Nanobody substitutions against a putative quinol monooxygenase

A histidine on a helical face of a putative quinol monooxygenase from Yersinia vastinensis sits at the center of this site, its ring able both to pack against side chains and to form hydrogen bonds. The binder is a nanobody of 118 residues, numbered sequentially along its chain. All structures and binding effects described here are computed, and none has been tested by experiment.

Target sequence: MNFLTSMAATTLFSLSLMSAANAEPLLRIFELGIQDNQQQAFNVAGQENLTASISTEPGVLAMYAVTVKGHPEQWRFVEIYADDAAYELHRQTPHFQHYIHSTADMLQDKKLTVLANRTLVNKGGLYFNILD

Starting nanobody: QVKLEESGGGLVQAGGSLRLSCAASGSISILSYMGWFRQAPGKEREFVADIDFSPKKTYYADSVKGRFTIYRDNYKNTVYLQMNSLKPEDTAVYYCNAFASKKGEAYWGQGTQVTVSS

Predicted structure:
Amino acid sequence: MNFLTSMAATTLFSLSLMSAANAEPLLRIFELGIQDNQQQAFNVAGQENLTASISTEPGVLAMYAVTVKGHPEQWRFVEIYADDAAYELHRQTPHFQHYIHSTADMLQDKKLTVLANRTLVNKGGLYFNILD
Amino acid sequence: QVKLEESGGGLVQAGGSLRLSCAASGSISILSYMGWFRQAPGKEREFVADIDFSPKKTYYADSVKGRFTIYRDNYKNTVYLQMNSLKPEDTAVYYCNAFASKKGEAYWGQGTQVTVSS
Repeated sequence: MNFLTSMAATTLFSLSLMSAANAEPLLRIFELGIQDNQQQAFNVAGQENLTASISTEPGVLAMYAVTVKGHPEQWRFVEIYADDAAYELHRQTPHFQHYIHSTADMLQDKKLTVLANRTLVNKGGLYFNILD
Repeated sequence: QVKLEESGGGLVQAGGSLRLSCAASGSISILSYMGWFRQAPGKEREFVADIDFSPKKTYYADSVKGRFTIYRDNYKNTVYLQMNSLKPEDTAVYYCNAFASKKGEAYWGQGTQVTVSS
């Protein structure tokens, strides 16, 4: 009986080069221009989305909505997510989808700024809302 | 609490029609909008349509615009999804969703299967 040298075809379990689940927080800044006659409707829709997001999504760490002083049509949203996966989950939520579809015809323009983290600190506990 | 019960799913040939129903019961006065999501095997859940209660307005995913119509019967607390010109890619489990904006809470039905054969 001759022993054949078999080269085992090693199925390399290649390390799943994980699409890096980004473990560091993700900060997004959106700049939105809103049509003049849609400001109140947009404000309501934005507040509904932000409130639902912060209260139901543990991966949403902070959300702020403001306007440029003297320019109520120029909105700025600052959003902080636990990681990229938390952001993807946020986009699938009913409240985000409703917000995007219900406000689509209100937008004049939109800009997302890609950012690199330097220092992100907060004390938590901020809640401020102008809509009554 | 709010309960949602879907009905109206089934098997249909391509080009056919189905109407889904979602009946809401319980503390329904807190609801702000209702709608539909769907999930095909191996795919992420996706938005289909929803309807705001006040003011009454409807919204659709691009993939269903012109084929699907969402509407509400206030007296029955029921939302309907009329699905026309069905395609095999519409095959999915369809989930009713309701949302209480002041509480930030979503409610889900159990799902109803829609299968579109070619």

That histidine is the target's His98. The binder's Tyr33 and Tyr59 pack against it, while its Asp50 and Asp52 form hydrogen bonds to it. Nearby, the target's Pro94 meets the binder's Phe37, Asn97 and Trp108, and CDR3 reaches toward the target's Glu48, Ala52 and His95. Each trial is compared with the working design, the best so far, which is initially the starting nanobody.

Trial 1 makes the substitution Tyr59Ala in CDR2, and predicted affinity is about the same. The tyrosine lies across the target's His98, His101 and Ser102, whereas alanine reaches only His101. The binder's Lys57 gains contact with the target's Ser102 and a salt bridge to its Asp105, which may offset the loss, while the binder's Asp52 comes close to the like-charged target Glu48. The substitution is not kept.

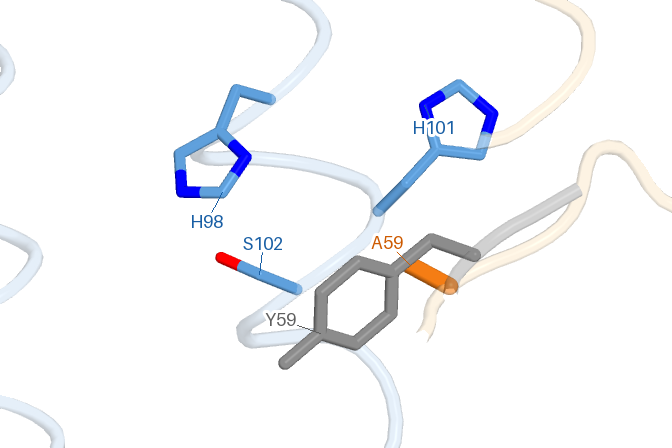
Tyr59Ala beside the target's His98, His101 and Ser102, with the old side chain gray, the new one orange and target residues blue. Dashes in these pictures mark polar contacts in a single prediction; the description keeps to bonds found in a majority of the models.

Trial 2 combines Tyr59Arg with Phe99Leu in CDR3, and computed binding goes down sharply. No reliable pose emerges, so the new contacts are unknown. The pair puts a charge where tyrosine lay against two target histidines and removes the ring that met the target's Ala52 and His95. Either could be responsible, and both are discarded.

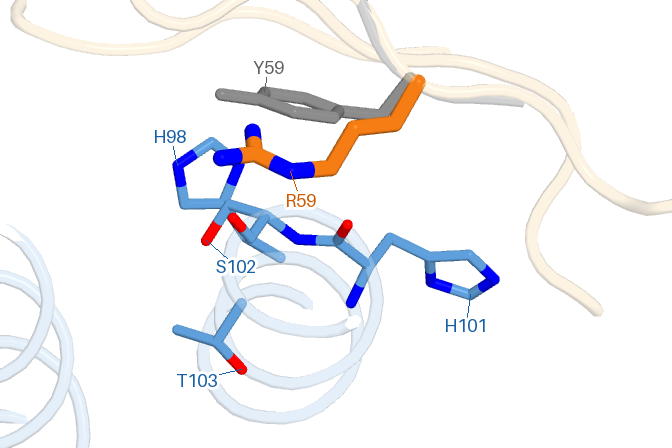
Tyr59Arg, laid onto the earlier pose, with the target's His98, His101, Ser102 and Thr103.

Trial 3 pairs Tyr59Leu with Gly104Arg in CDR3, leaving predicted affinity essentially unchanged. Leucine keeps all of the tyrosine's target partners, suggesting that this position does not need an aromatic ring. Arginine packs against the target's Thr51 and Ala52, in an area that glycine only grazes, but the pair brings no net benefit and is set aside.

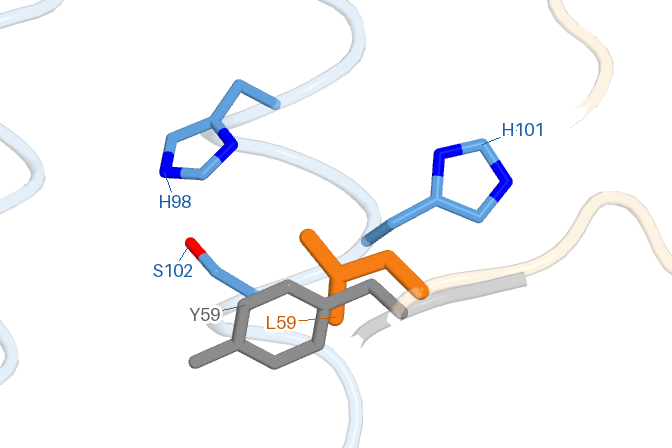
Tyr59Leu with the target's His98, His101 and Ser102.

Trial 4 introduces Asp50Asn in CDR2, and computed binding holds steady. Asparagine has nearly the shape of aspartate without the charge. It loses the hydrogen bond to the target's His98 and hardly reaches the ring, and the binder's Tyr59 also loses contact with that histidine. The contacts do not explain why this costs so little. Asp50 stays.

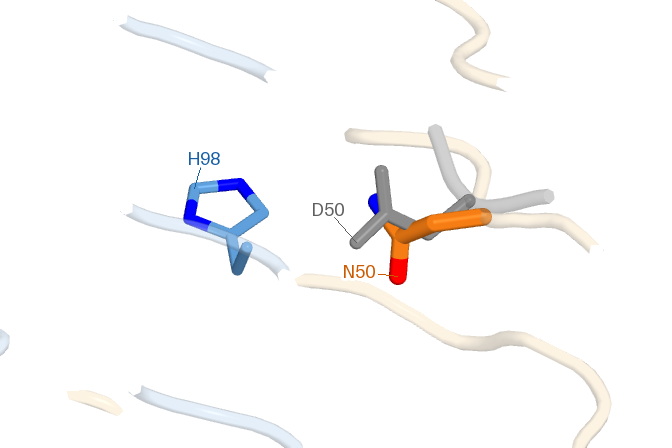
Asp50Asn next to the target's His98.

In trial 5, Tyr33Ala in CDR1 joins Asn97Arg in CDR3, and the modelled interface deteriorates severely. The variant cannot be placed with confidence. Alanine removes a ring that rested against the target's His98, while arginine brings a long, charged side chain to the target's nonpolar Pro94. Both are plausible liabilities, and neither is kept.

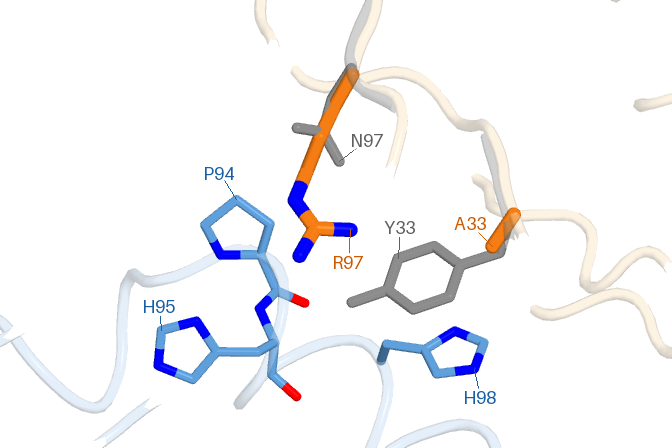
Asn97Arg and Tyr33Ala, laid onto the earlier pose, with the target's Pro94, His95 and His98.

Trial 6 makes Phe99Met and Ala106Asp, both in CDR3, and predicted affinity falls steeply. With no dependable pose, any explanation rests on the old contacts. Flexible methionine may be a poor replacement for a flat ring against the target's Ala52 and His95, or aspartate may be unwelcome near its Pro94, which the alanine just brushes. The working design is unchanged.

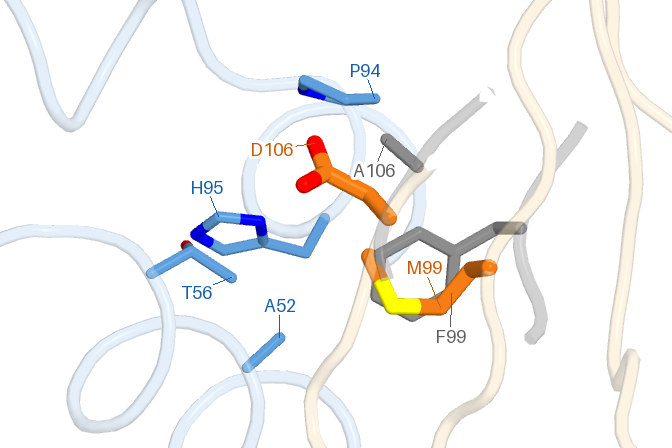
Phe99Met and Ala106Asp with the target's Ala52, Thr56, Pro94 and His95.

With Asp52Arg in CDR2 and Ala106Ser in CDR3, trial 7 sees predicted affinity rise. Arginine gives up the aspartate's contacts with the target's His98 and forms a salt bridge with its Glu48. Serine, like alanine, only skims the target's Pro94. Placing a positive charge near an acidic residue is the likelier source of the gain, although the two substitutions are not tested separately. Both enter the working design.

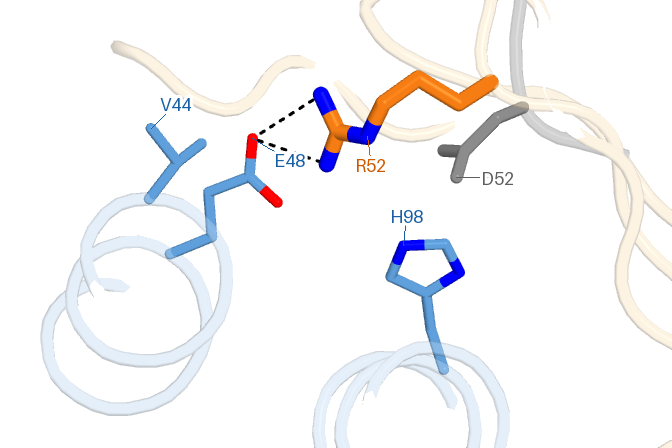
Asp52Arg with the target's Val44, Glu48 and His98.

Trial 8 makes Asn97Phe alone, and the modelled interface improves. In the working design the asparagine has only marginal contact with the target's Pro94, whereas phenylalanine packs against it. Aromatic rings often sit well on the nonpolar ring of proline, which probably helps here. Elsewhere, the binder's Arg52 gains a hydrogen bond to the target's His98 and its Phe37 reaches the target's Gln92, though its Glu44 now lies near the like-charged target Glu88. Phe97 is carried forward.

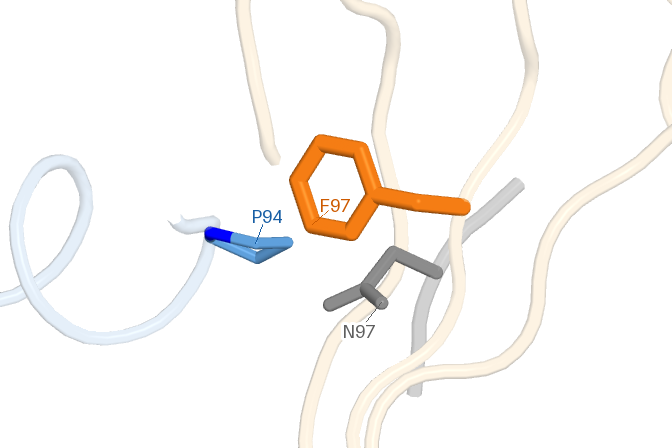
Asn97Phe against the target's Pro94.

Trial 9 combines Arg52Leu with Phe99Ser, and predicted affinity is lower. Leucine still touches the target's His98, but can make neither the hydrogen bond to it nor the salt bridge to the target's Glu48. Serine gives up the phenylalanine's packing against the target's Glu48, Ala52 and His95, and merely grazes its Pro94. Either loss could matter, and the pair is dropped.

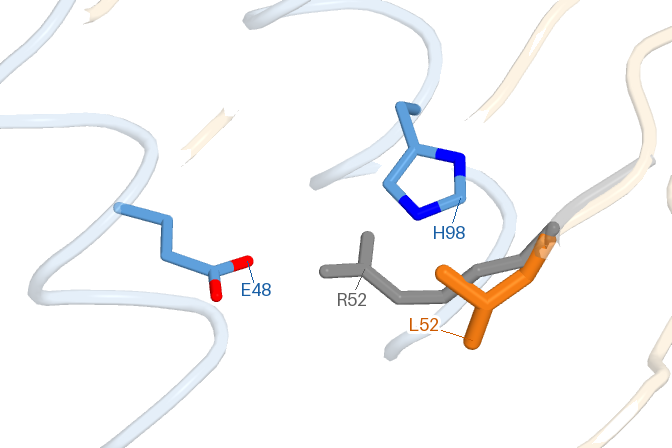
Arg52Leu with the target's Glu48 and His98.

Trial 10 tests Asp50Tyr, and computed binding goes down a long way. The aspartate is hydrogen-bonded to the target's His98, and the tyrosine variant has no trustworthy pose. Since asparagine lost that bond at little cost in trial 4, crowding by the much larger ring seems a better explanation than the missing bond. Asp50 is retained.

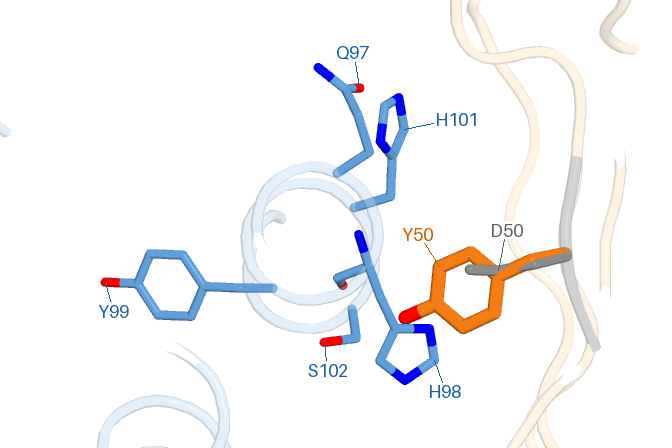
Asp50Tyr, laid onto the earlier pose, with the target's Gln97, His98, Tyr99, His101 and Ser102.

Trial 11 makes Ile30Ser in CDR1, with no appreciable change in predicted affinity. Neither side chain has a lasting contact with the target, consistent with a position outside the interface. The working design keeps its isoleucine.

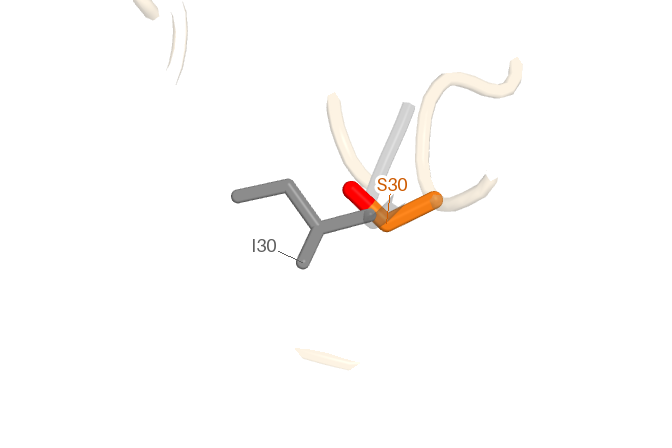
Ile30Ser, with no target residue close enough to be drawn.

For trial 12, the CDR3 substitutions are Phe99Leu and Glu105Ala, and predicted affinity is far lower. The complex has no convincing pose. The binder's Glu105 makes no stable target contact, whereas its Phe99 packs against the target's Glu48, Ala52 and His95. Leucine at this position also features in trial 2, so suspicion falls on the loss of the ring, although a role for Glu105 in shaping the loop cannot be excluded. Neither substitution is adopted.

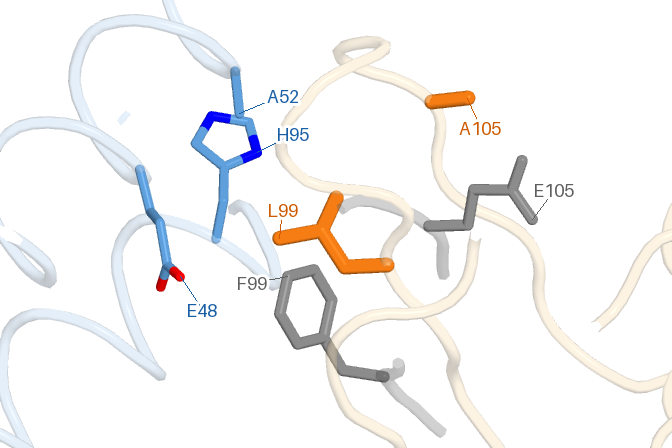
Phe99Leu and Glu105Ala with the target's Glu48, Ala52 and His95.

Trial 13 brings together Asp50Lys and Ser106Asn, and the modelled interface deteriorates badly, leaving no reliable pose. Lysine reverses the charge and lengthens the side chain beside the target's His98. Asparagine enlarges a serine that by now packs against the target's Pro94. Crowding at either spot could account for the result, and the working design stands.

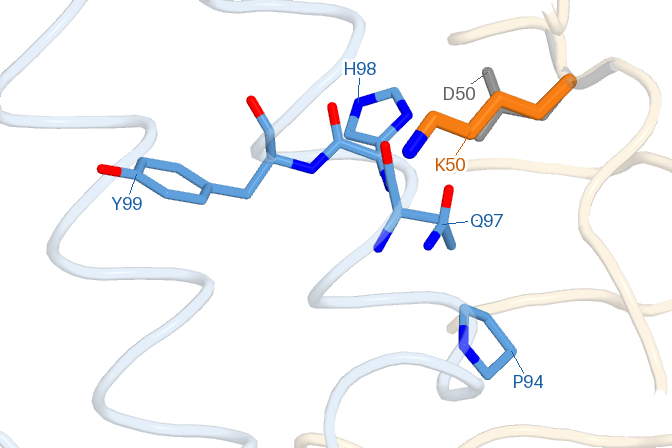
Asp50Lys, laid onto the earlier pose, with the target's Pro94, Gln97, His98 and Tyr99.

Trial 14 pairs Asp50Ser with Ser101Ala in CDR3, and predicted affinity falls heavily. The new contacts cannot be read with confidence. In the working design, the binder's Asp50 forms a hydrogen bond to the target's His98, and its Ser101 forms one to the target's Glu48. Losing both at once may be too much, or serine may fill position 50 poorly. Both substitutions are discarded.

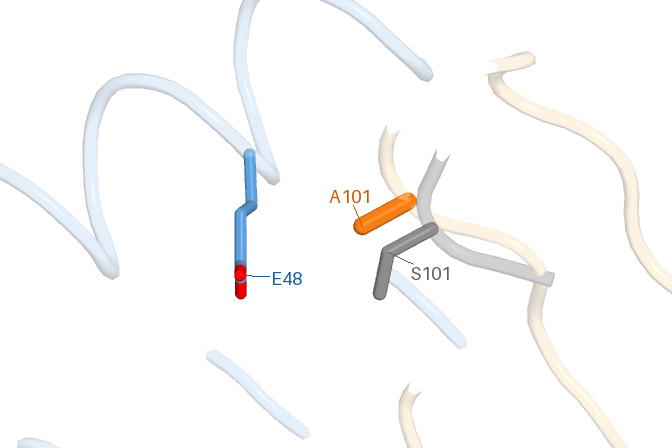
Ser101Ala beside the target's Glu48.

In trial 15, Ile30Ser is combined with Gly104Trp, and computed binding goes up. Ser30 again stays clear of the target and made no difference alone in trial 11, so the gain most likely belongs to the tryptophan. Where glycine scarcely reaches the target's Ala52 and Thr56, the broad indole ring packs against its Glu48, Thr51 and Ala52. That added surface apparently outweighs the loss of the contacts between the binder's Ser101 and the target's Glu48, hydrogen bond included. Both substitutions join the working design.

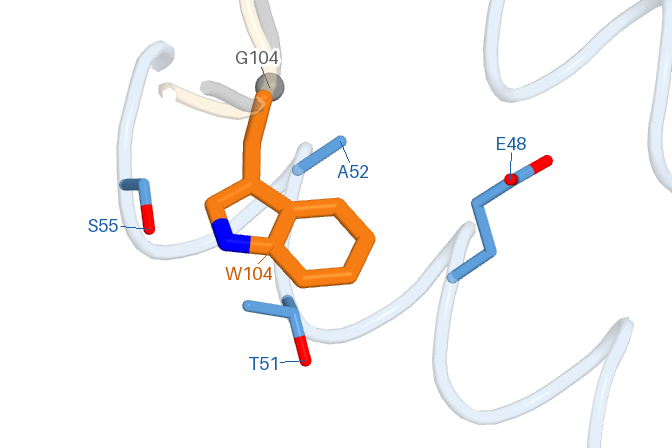
Gly104Trp with the target's Glu48, Thr51, Ala52 and Ser55.

Trial 16 makes Arg52Trp and Ser106Ala, and predicted affinity is much lower, with no credible pose. Tryptophan cannot reproduce the arginine's salt bridge to the target's Glu48 and may crowd its His98. Alanine restores the starting residue near the target's Pro94, making it the less likely cause, though the two are not separated. The pair is not kept.

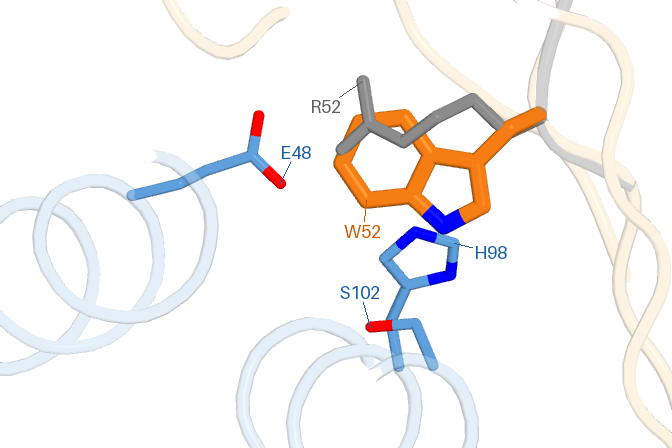
Arg52Trp, laid onto the earlier pose, with the target's Glu48, His98 and Ser102.

The best design overall comes from trial 15 and carries Ile30Ser, Asp52Arg, Asn97Phe, Gly104Trp and Ala106Ser. Its predicted affinity is far higher than that of the starting nanobody, and its interface is modelled with confidence.

Final nanobody: QVKLEESGGGLVQAGGSLRLSCAASGSISSLSYMGWFRQAPGKEREFVADIRFSPKKTYYADSVKGRFTIYRDNYKNTVYLQMNSLKPEDTAVYYCFAFASKKWESYWGQGTQVTVSS

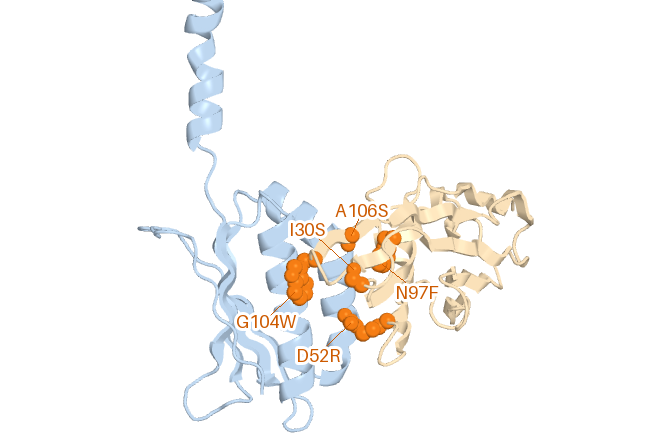
The whole final complex, with the target pale blue, the binder pale orange and the side chains that differ from the start as orange spheres.

Against this target, the predictions favor aromatic packing around a small polar center. On the binder, that means phenylalanine at 97 against the target's Pro94, phenylalanine at 99 against its Ala52 and His95, and tryptophan at 104 over its Glu48, Thr51 and Ala52. At the center, they favor a compact aspartate or asparagine at binder position 50 beside the target's His98, and arginine at 52, which reaches both that histidine and the target's Glu48. The binder's Tyr33, Phe37, Phe47 and Trp108 complete the packing, though none is tested alone. Its position 59 appears to tolerate alanine or leucine, and position 30 seems to matter little.

The predictions disfavor bulk at binder position 50, most directly tyrosine. They also argue against giving up Arg52 or the ring of Phe99, and against placing a charge beside the target's Pro94, though these cautions rest on paired substitutions.